User: The target is a DUF5678 domain-containing protein from Cyanophyceae.

Target sequence: MTDSISQEQAQEMLRWLNKNRDTVLDLYKNQYIAYNEKGVIAHGENLQNVLEEANTTNQEFVIYLVPSCRYSIQILPIQV

Starting binder: SNAEIRRRIRRTRFAIRLTKLAIIEGKELVKLYKKILAEVEAKPKSPKVEEAIQFIKDAIANAKENVRLGKKLLKELKEYEAYLLALL

In silico complex, binder last:
């Protein structure tokens, strides 16, 4: 089984996060999210719980720890 | 099963690698913006210079927060990796 996210899939995930940044900041402030190009598949305040939930879905995902506040520029952590 | 645990270890190691790169990039951005800030702060004061100063300060604060959050996530991902390794 391959466990690598392709460059194209990683770029699609980054596009999703950029497009949905305001929603993610509003809904998941101070939470971990596991997400992919289709959306958030798990979230919560405890990383292990989020990873365990996401790992049961058989989907590829990346982790983002959502900041507590907005900035006039919101720089995403590098995802690739 | 051990195959599933190993799959989760590989995913976790990928997330660790991405998080390490994000921390490095964030630190480099803080360094770059601090240099730019110093250059802009040396200019004669004007409404445009003051606006640029605040914009750069916000970018520094955001990059610093990304580094802080990245370090927190990295520590926790390493703990999860250790947990998974102990299950084998």
């Amino acid at each position: 089984m391959t466990d690598s996210i392709s460059q194209e899939q990683a770029q699609e995930m980054l596009r999703w996060l950029n497009k949905n940044r305001d929603t993610v900041l509003d809904l998941y402030k101070n939470q971990y999210i596991a997400y992919n190009e289709k959306g958030v598949i798990a979230h919560g305040e405890n990383l292990q719980n989020v990873l365990e939930e996401a790992n049961t879905t058989n989907q590829e995902f990346v982790i983002y720890l959502v900041p507590s506040c907005r900035y006039s520029i919101q720089i995403l952590p590098i995802q690739v | 099963s051990n195959a599933e645990i190993r799959r989760r270890i590989r995913r976790t190691r990928f997330a660790i690698r991405l998080t390490k790169l994000a921390i490095i990039e964030g630190k480099e951005l803080v360094k770059l913006y601090k240099k730019i800030l110093a250059e802009v702060e040396a200019k004669p004061k004007s409404p445009k210079v003051e606006e640029a100063i605040q914009f750069i300060k916000d970018a520094i604060a955001n990059a610093k927060e990304n580094v802080r959050l990245g370090k927190k996530l990295l520590k926790e991902l390493k703990e999860y990796e250790a947990y998974l390794l102990a299950l084998l």

Model: All structures here are predictions, and every outcome is computed from them rather than measured.

User: What does F55→M + E65→M do to the binder?

Model: The calculation strongly disfavors it. M55 still rests against target I73, as F55 does, but M65 gives up the contact E65 has with target Y71 and only grazes P67 and C69. The binder shifts, and its D58 and A61 lose target S72 and Y71. The second helix seems to loosen from this loop, though either mutation could be responsible.

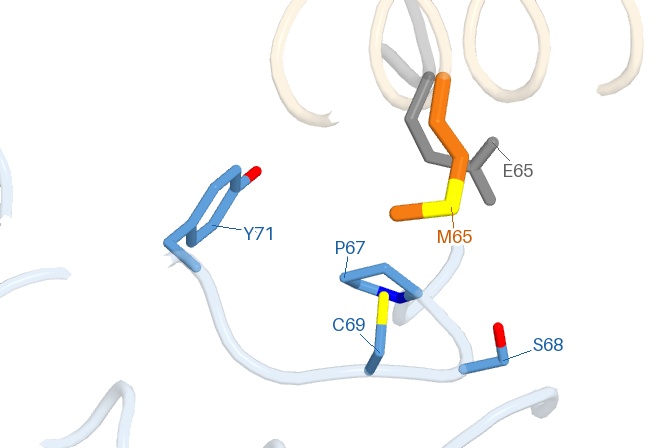
E65→M near target P67, C69 and Y71, with the old side chain gray, the new one orange and target residues blue. Here and below, any dashes link polar atoms that lie close in one sampled model; the description keeps to bonds found in a majority of the models.

User: And A63→E alone?

Model: It ranks lower than the starting design. A63, in the second helix, brushes target I75, while E63 finds no stable partner. The binder moves, costing its D58 a hydrogen bond to target S72 and its N62 a contact with target Q74. In this arrangement, the added charge apparently has nothing to pair with.

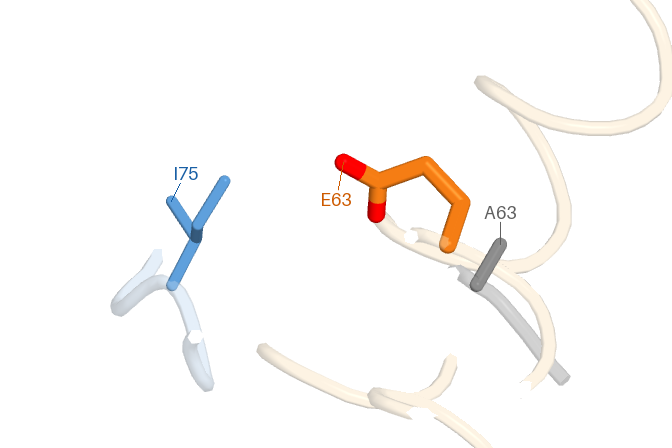
A63→E and target I75.

User: How does R8→A + R10→L + L69→F fare?

Model: It is predicted to diminish binding sharply. Shortening R8 and replacing R10, both in the first helix, removes salt bridges to target E52 and D3. F69 adds target V66 to the L65 and P67 that leucine touches, but the binder shifts and its R11 loses target E60. Losing three charge pairs may outweigh the extra packing.

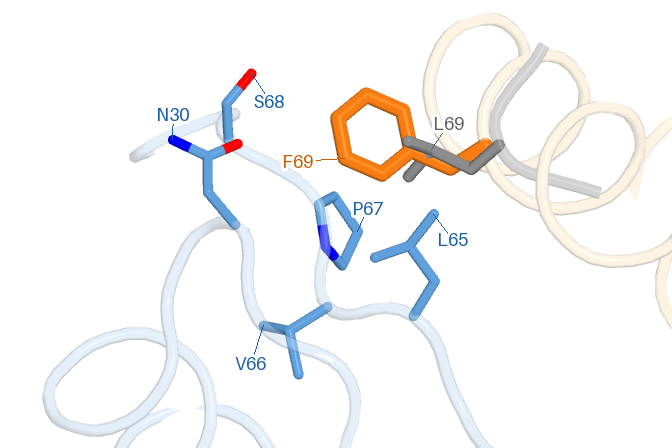
L69→F beside target L65, V66 and P67.

User: What about R10→M + E76→Q?

Model: The ranking is essentially unchanged, so the starting design stays. M10 lets go of target D3, suggesting that this salt bridge is dispensable. Q76 keeps both the packing and the hydrogen bond with target Y32, as an amide can bond to a tyrosine hydroxyl without carrying a charge.

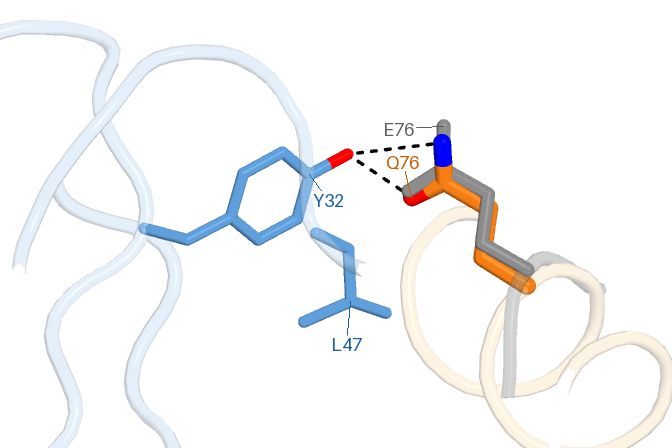
E76→Q with target Y32 and L47.

User: What happens with E25→D + D58→L + N66→E?

Model: The calculation favors this mutant, and it becomes the best design so far. N66 hydrogen-bonds to the backbone of target I75, whereas E66 forms salt bridges with target R21 and R70 and both packs and hydrogen-bonds with Y64. L58 trades target S72 for packing on Y71, and D25 releases target I78. The binder settles differently, bringing its F14 and L18 onto target V62. An acid between two arginines is a plausible source of the gain, but it is not tested alone.

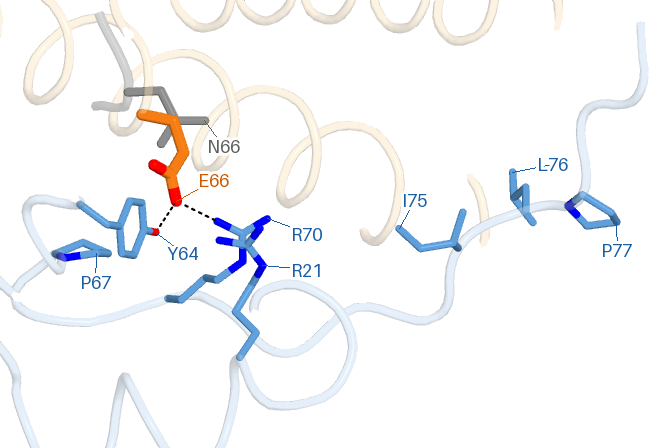
N66→E among target R21, Y64, R70 and I75.

User: Building on that, what of L29→D + A63→E?

Model: This pair is predicted to boost binding and is carried forward. Position 29 has no lasting target contact before or after, but position 63 goes from having none to a salt bridge with target R70. Binder R10 also pairs with target E60. A63→E is disfavored in the starting design, so the repositioned binder may be what puts R70 within reach, though D29 could contribute too.

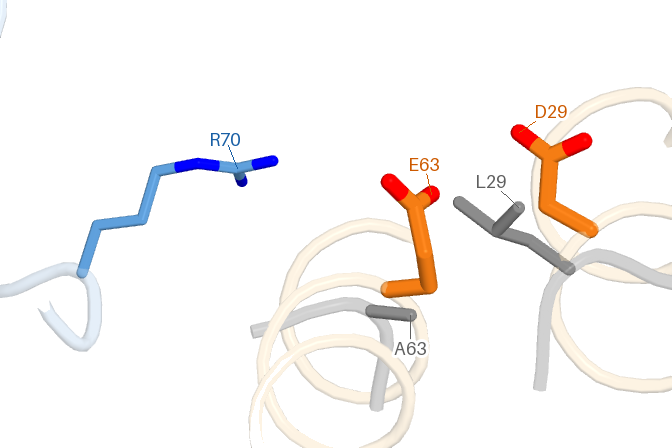
A63→E + L29→D, with target R70.

User: How about F14→Y + F55→S + E66→L?

Model: That ranks far lower than the best design so far. L66 lies against target Y71 and I75 but cannot replace the glutamate's bonds to R21, R70 and Y64. Small S55 hardly reaches target I73, which the phenylalanine covers. Y14 keeps target I5 but leaves M13 and V62 for D3 and S4, and the binder shifts. Charge pairing and hydrophobic packing suffer together, so the blame cannot be divided.

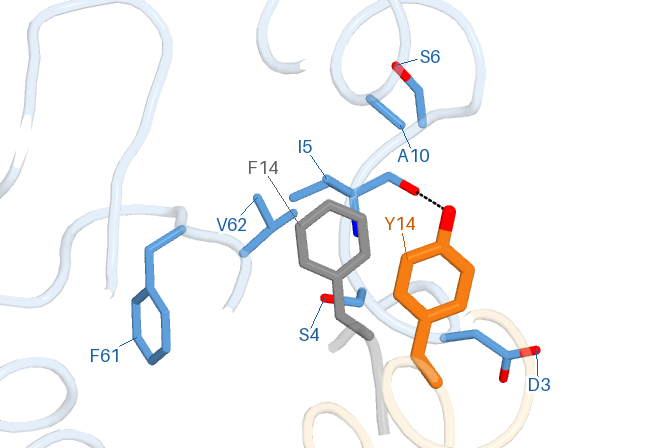
F14→Y near target D3, S4, I5 and V62.

User: And E63→D + L77→S?

Model: The calculation disfavors the pair. Aspartate keeps the charge but is one carbon shorter, and the salt bridge to target R70 disappears. S77 only skims target L47, where leucine packs against it. Both side chains may simply be too short for their partners.

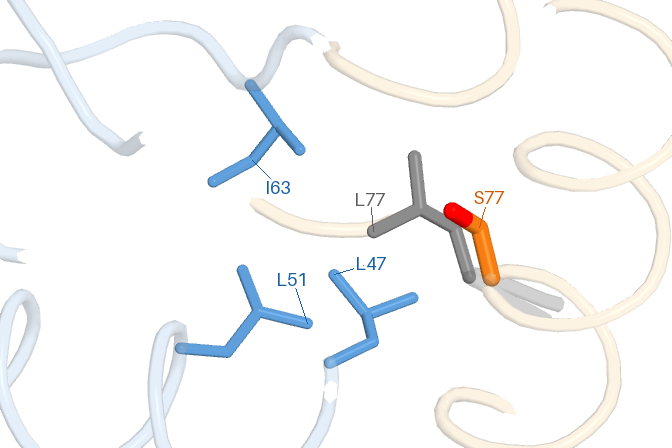
L77→S with target L47, L51 and I63.

User: What does K48→Q + E63→I + E66→H give?

Model: Predicted binding is greatly diminished. H66 preserves the hydrogen bond and packing with target Y64, but not the salt bridges to R21 and R70. Isoleucine at binder position 63 also loses target R70, and Q48 drops a faint contact with target P77 and Q79. Since Y64 is still engaged, the missing negative charges are the likeliest explanation.

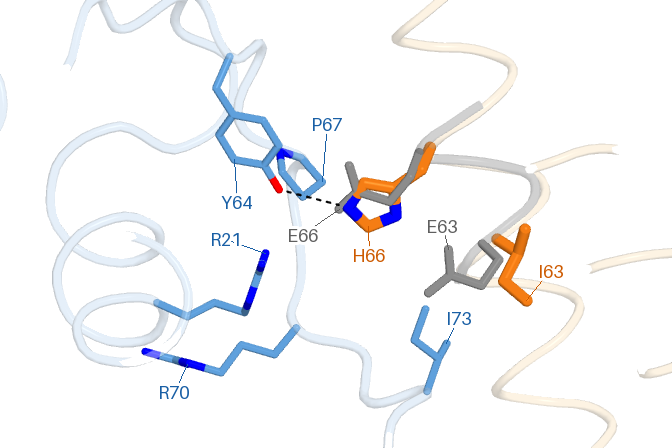
E66→H + E63→I near target R21, Y64 and R70.

User: What about R11→K + L58→F + E63→R?

Model: This mutant ranks much lower. K11 keeps target F61 and a backbone hydrogen bond to Q59, but loses the one arginine makes to T57. F58 touches target Y71 and no longer I73. R63 replaces the salt bridge to target R70 with a like charge, and binder N62 loses R70 and Y71. Repulsion may be disturbing that loop, although the mutations are not separated.

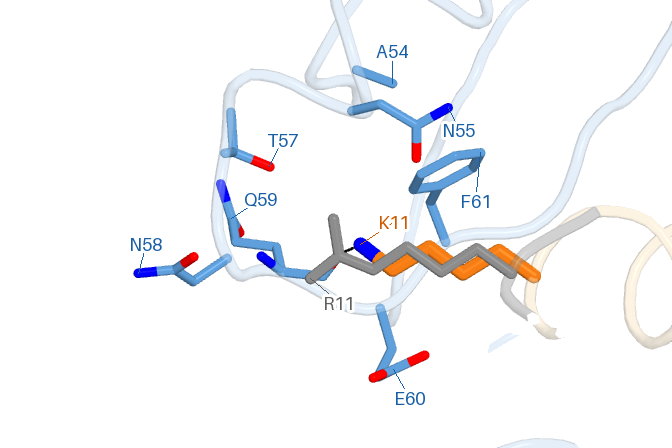
R11→K beside target T57, Q59 and F61.

User: How does R11→G + A15→P + L69→F come out?

Model: It is heavily disfavored by the calculation. Glycine gives up all of R11's contacts with target T57, Q59 and F61. P15 packs more closely than alanine on target I63, and F69 again adds target V66, but binder E63 loses target R70. Glycine and proline both tend to destabilize helices, so the first helix may suffer as well.

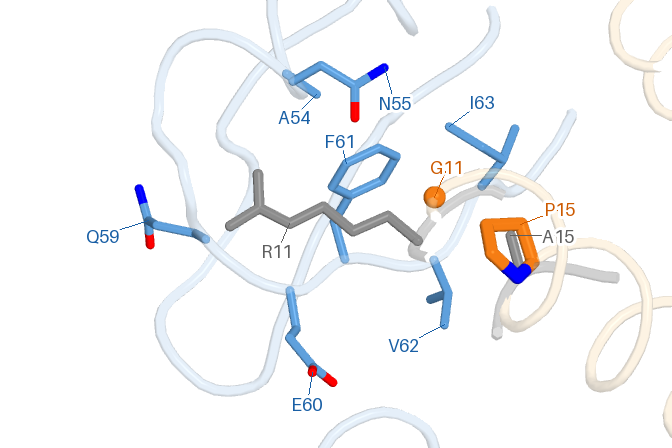
R11→G + A15→P along target Q59, F61 and I63.

User: And E4→N + T19→I?

Model: These are predicted to diminish binding. Binder E4 and T19 only brush target N55 and I63 respectively, and neither replacement holds a contact. Elsewhere, binder R10 loses target E60 and binder L18 loses target A10. The slight contacts at the mutated sites do little to explain the drop.

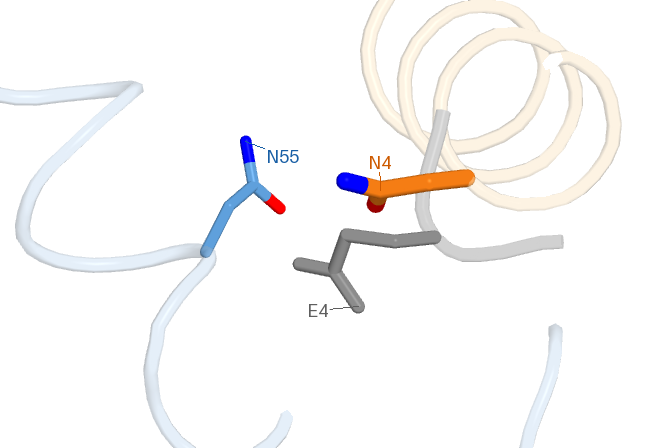
E4→N and target N55.

User: What does A15→N do?

Model: It ranks higher and becomes the best design so far. Alanine scarcely reaches target I63, but asparagine hydrogen-bonds to the backbone of target F61 and I63 and packs on V62 and I63. Its amide can both donate and accept hydrogen bonds, which suits the exposed backbone of a strand edge. Nearby, binder R11 swaps target Q59 for N58. As the only mutation, A15→N earns the credit.

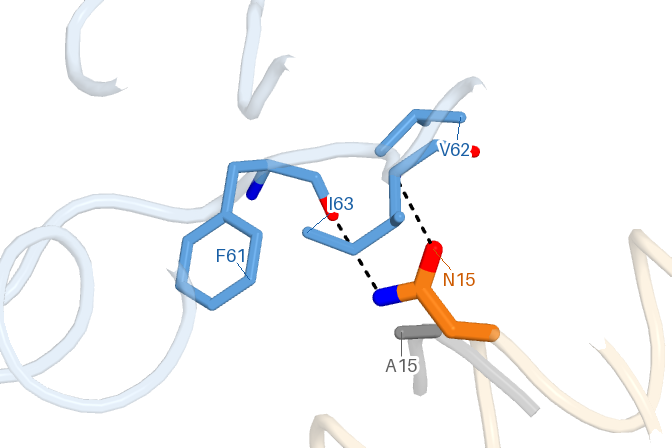
A15→N against target F61, V62 and I63.

User: What about N15→A + A59→V + Y83→K?

Model: The calculation disfavors this set, so N15 stays. V59 packs more fully than alanine on target I73, and K83 turns a glancing contact with target Q48 into a hydrogen bond. A15, however, forfeits both backbone hydrogen bonds. Given the previous mutant, that reversal probably accounts for the loss.

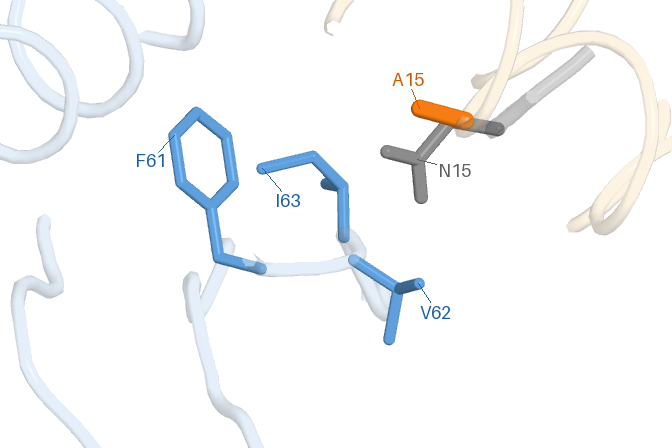
N15→A with target F61, V62 and I63.

User: How does I36→T + E65→F + L73→A compare?

Model: It ranks lower than the best design so far. Binder L73 spans target Y32, L47 and I63, while alanine reaches only Y32. T36 retains little of the isoleucine's contact with target I78, and binder K72 loses its hydrogen bond to target Y32. F65 gains packing on target P67, apparently too little to offset two smaller side chains.

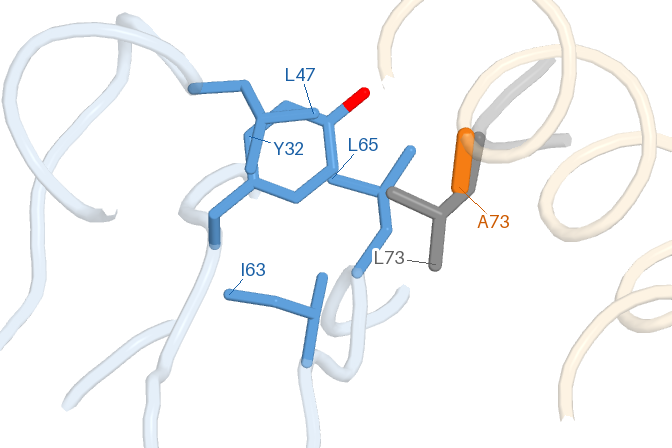
L73→A beside target Y32, L47 and I63.

User: And R8→I + R11→M + L73→F?

Model: A steep fall in binding is predicted. I8 still touches target N55. M11 packs on target I5, E60 and F61, but lacks the arginine's hydrogen bonds to N55 and N58 and its salt bridge to E60. F73 meets the same three target residues as leucine, yet binder K72, E76 and L77 all lose packing. Both the lost polar bonds and crowding by the ring could contribute.

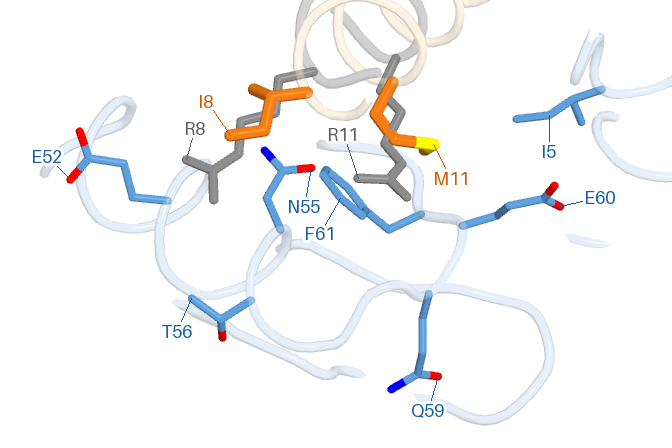
R11→M + R8→I near target I5, N55, E60 and F61.

User: What does Y80→I do?

Model: It ranks about level with the best design so far and is not kept. Isoleucine maintains the tyrosine's packing on target Q48 and L51 and adds L47. This spot near the end of the second helix seems to need neither the ring nor the hydroxyl.

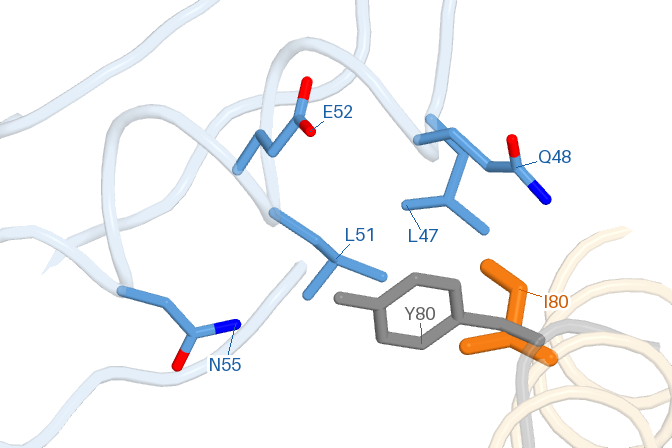
Y80→I against target L47, Q48 and L51.

User: Which design is best overall?

Model: The one carrying A15→N + E25→D + L29→D + D58→L + A63→E + N66→E. It ranks far higher than the start, and its interface is predicted with confidence.

Final binder: SNAEIRRRIRRTRFNIRLTKLAIIDGKEDVKLYKKILAEVEAKPKSPKVEEAIQFIKLAIANEKEEVRLGKKLLKELKEYEAYLLALL

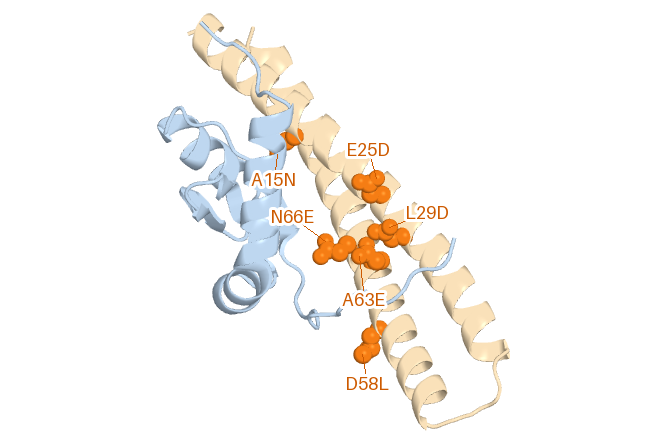
The final complex, with the target pale blue, the binder pale orange and side chains that differ from the start as orange spheres.

User: So what does this target want from a binder?

Model: The predictions favor two polar anchors supported by hydrophobic packing. On the first helix, N15 bonds to the backbone of target F61 and I63, while R11 engages target N55, N58, E60 and F61. On the second, E66 meets target R21, R70 and Y64. Glutamate at 63 is also favored once E66 is present, though its salt bridge to target R70 is not a steady feature of the final model. Only N15 is shown to help on its own.

For packing, the predictions favor keeping binder F14 on target I5, F55 on target I73, L69 on target L65 and P67, and L73 and L77 around target L47. There is latitude for methionine at 10, glutamine at 76 and isoleucine at 80.

Judging mostly from combined mutations, the changes to avoid are replacing R11, removing or reversing the negative charges facing target R70, shrinking the hydrophobic side chains at 55, 73 and 77, enlarging L69 or L73 to phenylalanine, and putting glycine or proline in the first helix.